How does a nanobody grip a patch of helices and loops where greasy and aromatic side chains lie among charged and polar ones? It has to cover the nonpolar surface closely without stranding a charge or crowding a helix. The target here is a four-helix bundle protein from Bacteroidota.

Target sequence: MSGKIERFEDLTCWQSARDLVKLVFIHSRQGELSHDWDMRSQLKRAALSSQNNIAEGFCRYYKNEFIRFLDIAQSSVGEIQSMCYNLEDLDYLPVEAIEEIRSKATETRSRTLGLIRYLSTGRKTSENNPNA

Starting nanobody: QVQLVESGGGLVQAGGSLRLSCAASGRNVIIEALGWFRQAPGKERDIVAAILGSGGSKYYADSVKGRFTISRDNAKNTVYLQMNSLKPEDTAVYYCNALYLKRGSIDLEQSWGQGTQVTVSS

Structure prediction before any mutation:
């Protein structure tokens, strides 16, 4: 009788980060964004950082390490949120595509911060605890 | 919205055991975590133990590791806290907590039970 393997894939913040990665990679192939290697590369790295830091933190034994990796993940999504203004200002993507990325980034960051706050309840904040 | 119904608190002598249960119910929600927090008189509410996702990651406060065990019945959305080797410093109001996402929402929300008193006498 096999048991169900419990995994980081069950976290809604990870699921949202995975969707954000997909959107960033798909939309990086279109519009003027496709010609800006630097912006495209930074978006992709930030998206992957968010997904991978959630997964890596989940694999850590200690709660405080998990919180630290979640903080890195949410900060990486913040970079995407910032770059969405640049995509908009430069007409790098259709408005619909920018809004897909922005909406998924907001969702991803919100869920990641919610998990940080949950895990941090009752613990005195360190300098690394994000304001959410 | 998630509703939480706690049971199992009471008075017990040091070294004794208690089992807390908390049933979570709600429509159109995803339960991200279920767990237990406690608040002793004059202290802030602290996490005791939590189960993330469908039951894979379990976290315990250092003060309860090895003595308390959290478990979850996914079919009933019920979380249990088995408390063994109880000490007077475990005396507190114990609160069930759910971290959840409403369908269509971007924000995780928390819901709290009413609390159940656990008193450990010397």
């Amino acid at each position: 009788m096999s048991g169900k393997i419990e995994r980081f894939e069950d976290l809604t913040c990870w699921q949202s980060a995975r969707d954000l990665v997909k959107l960033v990679f798909i939309h990086s192939r279109q519009g003027e964004l496709s010609h800006d290697w630097d912006m495209r590369s930074q978006l992709k790295r930030a998206a992957l950082s968010s997904q991978n830091n959630i997964a890596e933190g989940f694999c850590r034994y200690y709660k405080n390490e998990f919180i630290r990796f979640l903080d890195i993940a949410q900060s990486s999504v913040g970079e995407i949120q910032s770059m969405c203004y640049n995509l908009e200002d430069l007409d790098y993507l259709p408005v619909e595509a920018i809004e897909e990325i922005r909406s998924k980034a907001t969702e991803t960051r919100s869920r990641t911060l919610g998990l940080i706050r949950y895990l941090s309840t009752g613990r005195k904040t360190s300098e690394n605890n994000p304001n959410a | 919205q998630v509703q939480l119904v706690e049971s199992g608190g009471g008075l017990v002598q040091a070294g004794g055991s208690l089992r807390l249960s908390c049933a979570a119910s709600g429509r159109n929600v995803i339960i991200e975590a279920l767990g237990w927090f406690r608040q002793a008189p004059g202290k802030e509410r602290d996490i005791v133990a939590a189960i993330l996702g469908s039951g894979g990651s379990k976290y315990y406060a250092d003060s309860v590791k090895g003595r308390f065990t959290i478990s979850r019945d996914n079919a009933k959305n019920t979380v249990y806290l088995q408390m063994n080797s109880l000490k007077p410093e475990d005396t507190a109001v114990y609160y069930c907590n759910a971290l959840y996402l409403k369908r269509g929402s971007i924000d995780l929300e928390q819901s709290w039970g009413q609390g159940t008193q656990v008193t450990v006498s010397s």

Residues are numbered sequentially along each chain, not by an antibody scheme. Every structure and every effect on binding described here is computed, not measured. Each trial mutates the working design, meaning the best nanobody so far, and is compared with it.

The mutation S54D replaces a CDR2 serine that only grazes target D10. If we swap it in, does the binder hold on to the target any differently?

Not really; predicted binding is about the same, and the working design is unchanged. The new aspartate forms a backbone-to-backbone hydrogen bond with target D10, but also brings two negative charges close together. The gain and the repulsion may cancel.

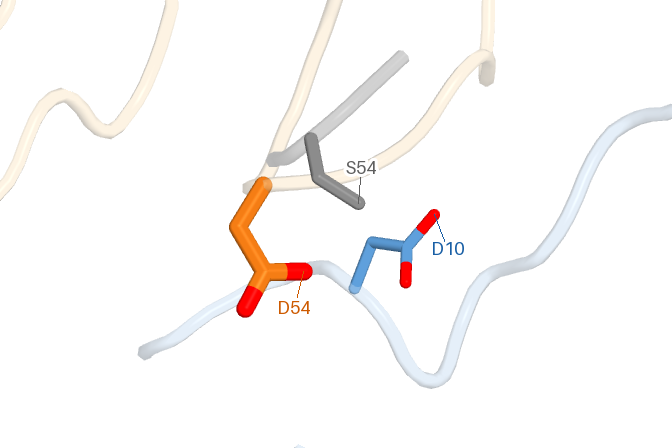
S54D is shown beside target D10, with the old side chain in gray, the new one in orange and target residues in blue. Dashes in these pictures mark polar contacts in a single prediction; the text goes by what most predictions agree on, which may be fewer bonds.

Should G35P, at a CDR1 glycine in faint contact with target Y118, go into an affinity-maturation round?

No; it is predicted to undermine binding, so the glycine stays. The model cannot place this variant on the target with confidence. Proline adds bulk, restricts the backbone and lacks an amide hydrogen, any of which could be costly so near the target's tyrosine.

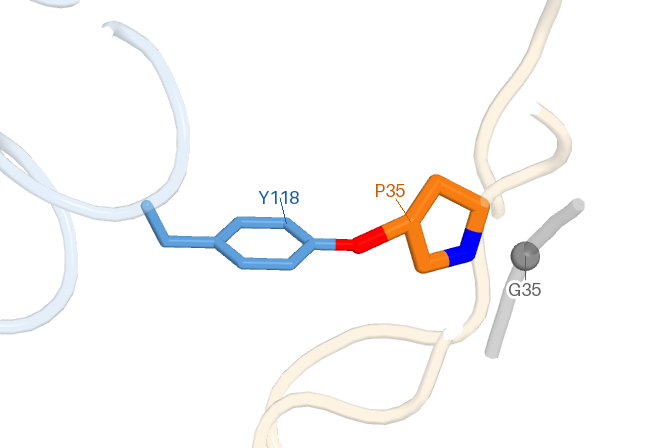
G35P is shown with target Y118.

In CDR3, the binder's L108 rests against target R111 and G114. Could L108F boost affinity?

No, predicted binding stays level, and leucine is retained. Phenylalanine keeps both contacts and reaches target L115, while binder Y59 picks up target Y62. The position seems to accept either hydrophobic side chain, and the added contacts bring no clear reward.

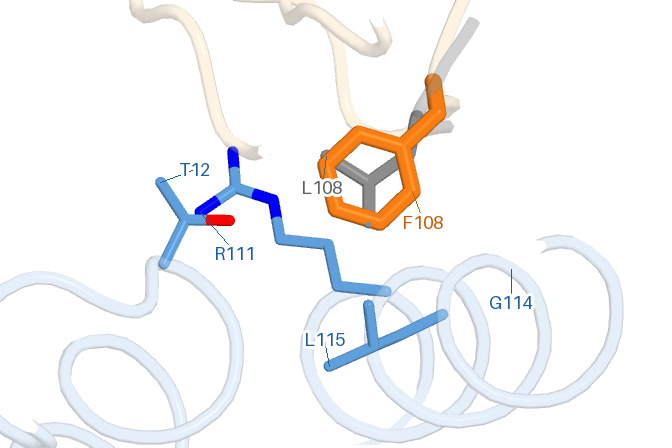
L108F is shown with target T12, R111, G114 and L115.

Is there any binding benefit from L101M, where the CDR3 leucine just brushes target R111?

No benefit and no harm are predicted, so it is not carried forward. Methionine touches that arginine just as lightly. Elsewhere, binder I106 gains contact with target T106, binder Y59 leaves target K63, and binder D107 loses its hydrogen bond to target S110. So peripheral a position probably makes little distinction between two greasy side chains.

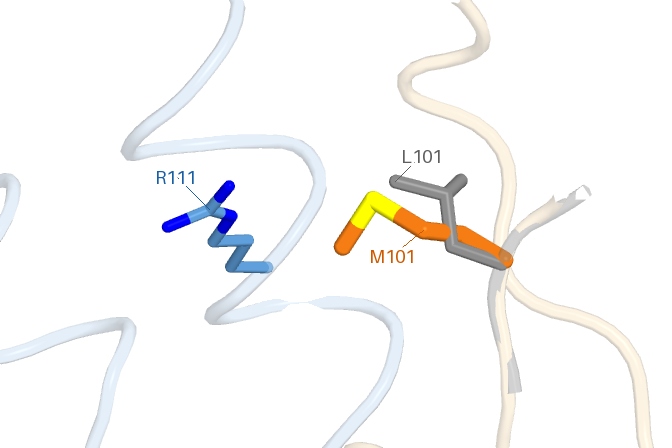
L101M is shown with target R111.

The binder's E32, in CDR1, lies against target L11 and T12 and hydrogen-bonds to both the side chain and backbone of that threonine. Is the interaction likely to be reinforced by E32R?

No, the prediction is that it is undermined, and glutamate remains. No reliable pose emerges. Arginine reverses the charge and donates hydrogen bonds where glutamate accepts them, so it probably cannot engage target T12 in the same way.

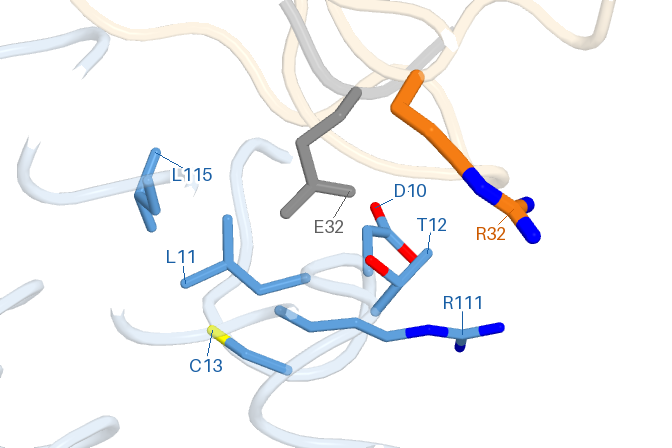
E32R is shown with target D10, L11, T12, C13, R111 and L115.

At the base of CDR3, the binder's N97 presses against target Y118 and hydrogen-bonds to it. What is your best estimate: does N97S strengthen, weaken or preserve binding?

It strengthens binding greatly, by the computed estimate, and N97S enters the working design. The serine is modelled with a backbone hydrogen bond to target Y118. A plausible reading is that the shorter side chain lets the tyrosine settle against the nanobody's main chain.

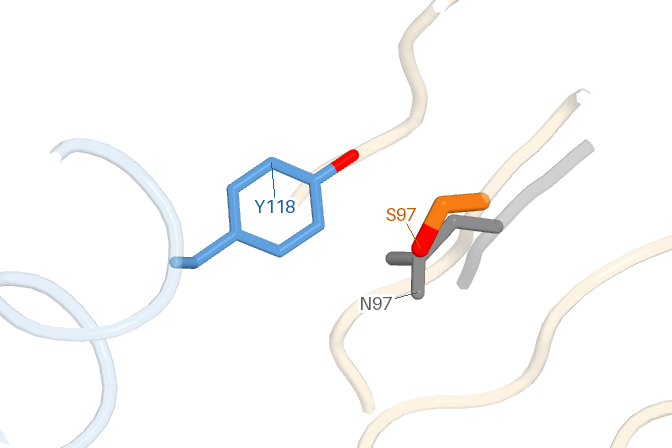
N97S is shown with target Y118.

Binder G56 in CDR2 skims target I5 and R7, and binder L99 in CDR3 sits on target G114, L115 and Y118. With G56D and L99H swapped in together, does the binder hold on any differently?

Yes, its predicted hold is far weaker, and neither mutation is kept. The complex has no dependable pose. A polar histidine may be a poor substitute for leucine on this nonpolar stretch of helix, but the aspartate could also be responsible.

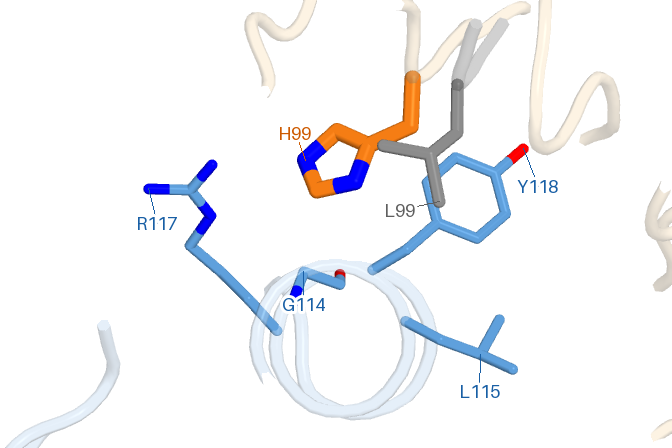
L99H is shown with target G114, L115, R117 and Y118.

Should the pair S97N and L99F go into affinity maturation, given that binder S97 makes a backbone hydrogen bond to target Y118 and binder L99 covers target G114, L115 and Y118?

No; the pair is predicted to undermine binding severely and is dropped. The model settles on no convincing arrangement. Restoring asparagine undoes the earlier gain and could explain the loss alone, so the effect of phenylalanine remains unknown.

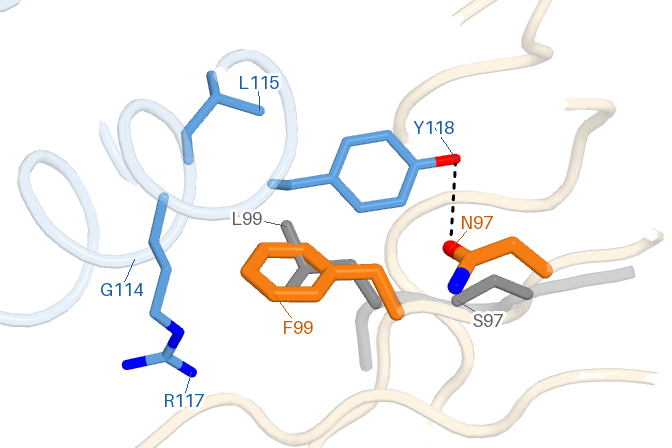
L99F and S97N are shown with target G114, L115, R117 and Y118.

Binder E32 still contacts target L11 and hydrogen-bonds to target T12, while binder Q110 in CDR3 leans on target Y118. Could E32Y with Q110F boost affinity?

No, predicted affinity falls sharply, and both original residues stay. The variant cannot be positioned with any certainty. Tyrosine, like arginine before it, removes the carboxylate that suits target T12, and a ring at binder position 110 might crowd target Y118. Their shares cannot be separated.

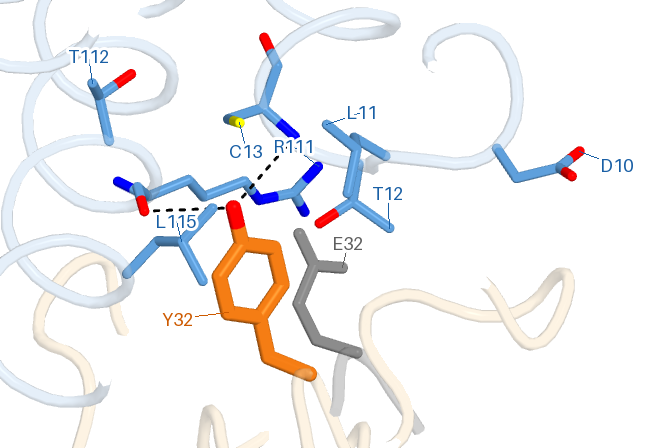
E32Y is shown with target D10, L11, T12, C13, R111, T112 and L115.

Is there any binding benefit from G56Q plus K58A in CDR2, where the glycine skims target I5 and R7 and the lysine has no consistent contact?

Yes, a benefit is predicted, and both join the working design. The glutamine lightly touches target K4 and D10, and the alanine grazes target E6. Such faint contacts do not explain the gain, and neither mutation can be credited alone.

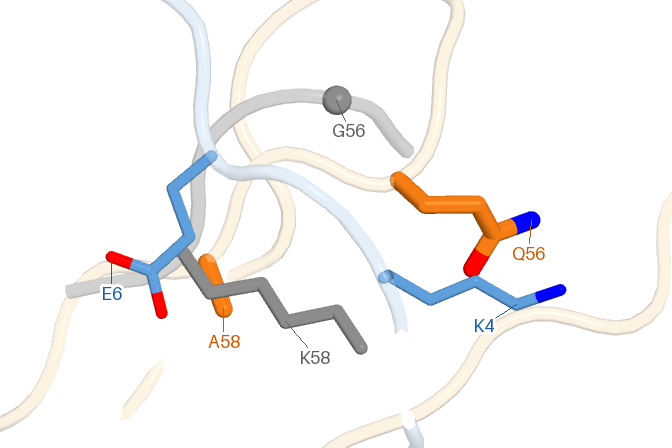
G56Q and K58A are shown with target K4 and E6.

Is the interaction likely to be reinforced by S97E, replacing the serine that now lies against target Y118 and hydrogen-bonds to it through the backbone?

No, it is predicted to be badly undermined, and serine stays. No trustworthy pose is found. Glutamate is larger and charged, and asparagine also fares worse than serine here, which suggests there is little room beside the tyrosine.

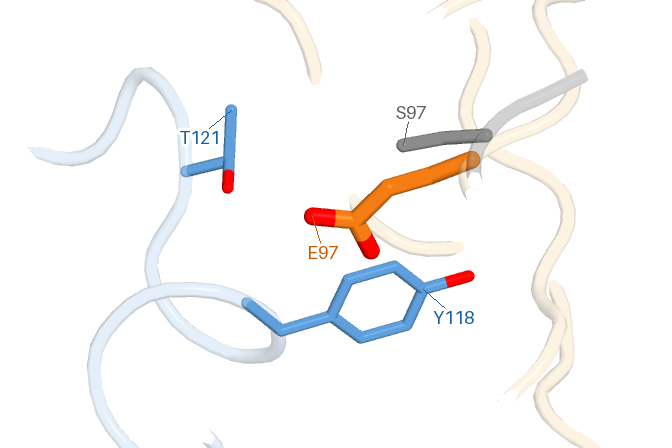
S97E is shown with target Y118 and T121.

The binder's A50, in CDR2, makes only glancing contact with target Y118. Would you estimate that A50H strengthens, weakens or preserves binding?

It weakens binding greatly, by the computed estimate, so alanine is kept. Histidine reaches target Y118 and L119, but the pose shifts. Binder I30, E32 and L52 gain contacts with target T12, L11 and F66, respectively. Meanwhile binder S97 loses its bond to target Y118, binder S57 loses its bond to the backbone of target R7, and binder Y59 leaves target L119. The larger side chain seems to push the nanobody out of its seat.

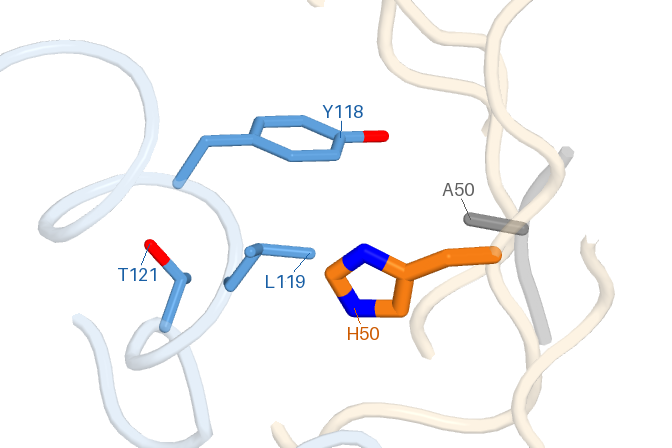
A50H is shown with target Y118, L119 and T121.

In CDR3, binder A98 is just within reach of target Y118, and binder I106 makes a backbone hydrogen bond to target S110. If we swap in A98D and I106V, does the hold change?

Yes, the binder is predicted to lose much of its hold, and the pair is discarded. Its placement becomes uncertain. Valine is a mild change, so a new charge near the tyrosine is the likelier cause, though neither mutation is tested alone.

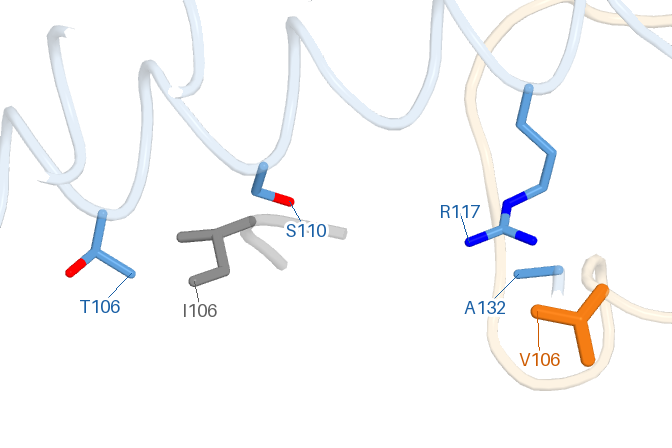
I106V is shown with target T106, S110, R117 and A132.

Should S54T and Y59F, both in CDR2, go into affinity maturation? The serine grazes target D10, while the tyrosine contacts target K63, F66 and L119 and hydrogen-bonds to the backbone of that lysine.

Yes; together they are predicted to boost binding, and both enter the working design. Threonine still only grazes target D10. Phenylalanine gives up the hydrogen bond but stays on target K63 and L119, and binder L52 now meets target F66. Nonpolar packing may matter more here than the hydroxyl, although the gain belongs to the pair.

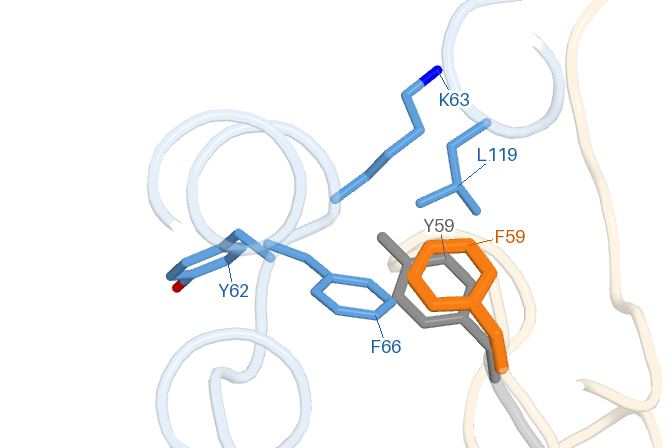
Y59F is shown with target Y62, K63, F66 and L119.

Could A50Q with G55H boost affinity, when binder A50 hardly meets target Y118 and binder G55, also in CDR2, has no lasting contact?

No, predicted affinity drops steeply, and neither is adopted. Glutamine lies against target Y118 and hydrogen-bonds to its backbone and to target K63, while histidine rests on target R7. Yet binder I47 leaves target L119, and the backbone bond from binder S97 to target Y118 disappears. As with A50H, bulk at binder position 50 may disturb the fit, though G55H could contribute.

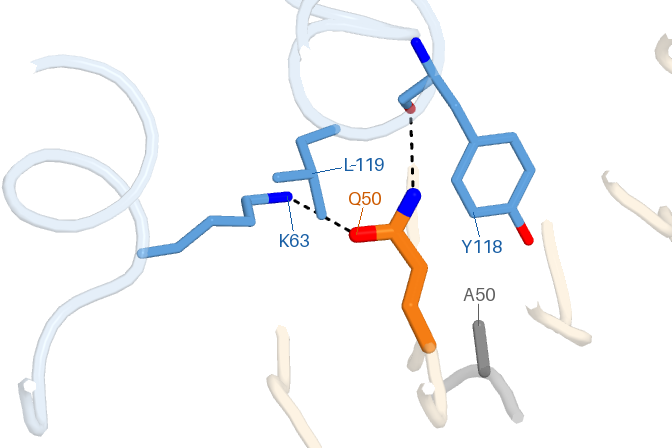
A50Q is shown with target K63, Y118 and L119.

Is there any binding benefit from S57D with S97N, where binder S57 in CDR2 touches target E6 and binder S97 has its backbone bond to target Y118?

None; the pair is a large predicted liability and is rejected. Aspartate contacts target F58 instead, asparagine hydrogen-bonds to target Y118, and binder L108 gains target L115. However, binder G35 loses its backbone bond to target Y118, and binder I47 and F59 both leave target L119. Asparagine may again be too large, and aspartate may be repelled by target E6.

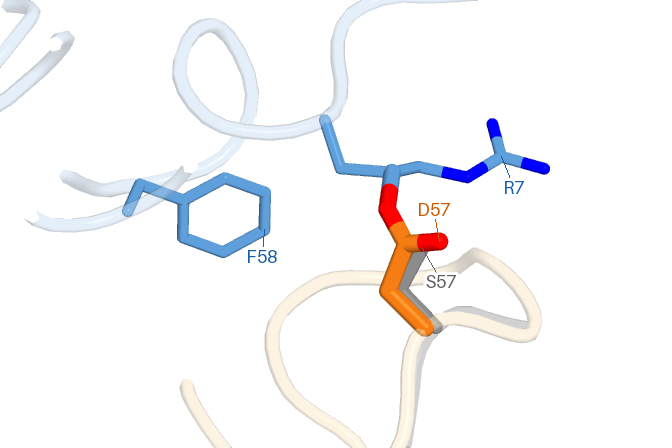
S57D is shown with target R7 and F58.

The best design overall carries S54T, G56Q, K58A, Y59F and N97S. Its modelled interface is confident, and its predicted binding is far better than that of the starting nanobody.

Final nanobody: QVQLVESGGGLVQAGGSLRLSCAASGRNVIIEALGWFRQAPGKERDIVAAILGTGQSAFYADSVKGRFTISRDNAKNTVYLQMNSLKPEDTAVYYCSALYLKRGSIDLEQSWGQGTQVTVSS

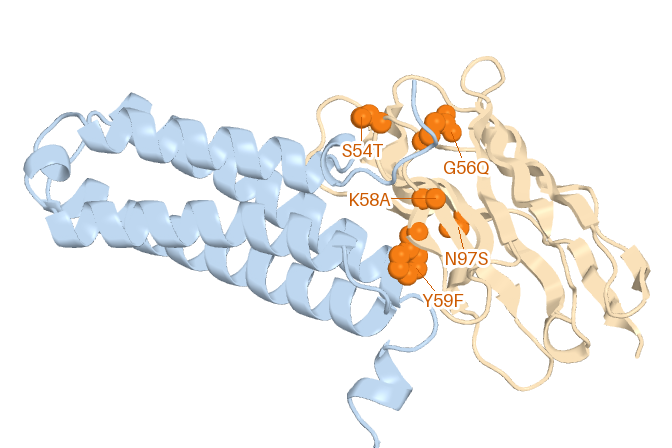
The whole final complex is shown with the target in pale blue, the binder in pale orange and the side chains that differ from the start as orange spheres.

What, then, does this target want from a binder? The predictions favor a close fit around target Y118. Binder G35 and S97 hydrogen-bond to it through their backbones, and binder A33, F37, I47, L99 and Q110 surround it. Small residues are preferred nearby: glycine at binder position 35, alanine at 50 and above all serine at 97, the only mutation shown to help on its own.

Around that center, the favored design uses hydrophobic side chains, with binder L99 on target L115, binder I47 and F59 on target L119, and binder L52 on target F66. Binder L101 and L108 meet target R111 and tolerate methionine and phenylalanine, respectively. On the polar edges, the predictions favor keeping binder E32 for its hydrogen bond to target T12, and framework E44 bonds to the backbone of target R123.

They argue against proline at binder position 35, arginine at 32, and added bulk or charge at 50 and 97. Extra contacts appear to be a poor trade when they cost the backbone hydrogen bonds to target Y118 or the packing on target L119.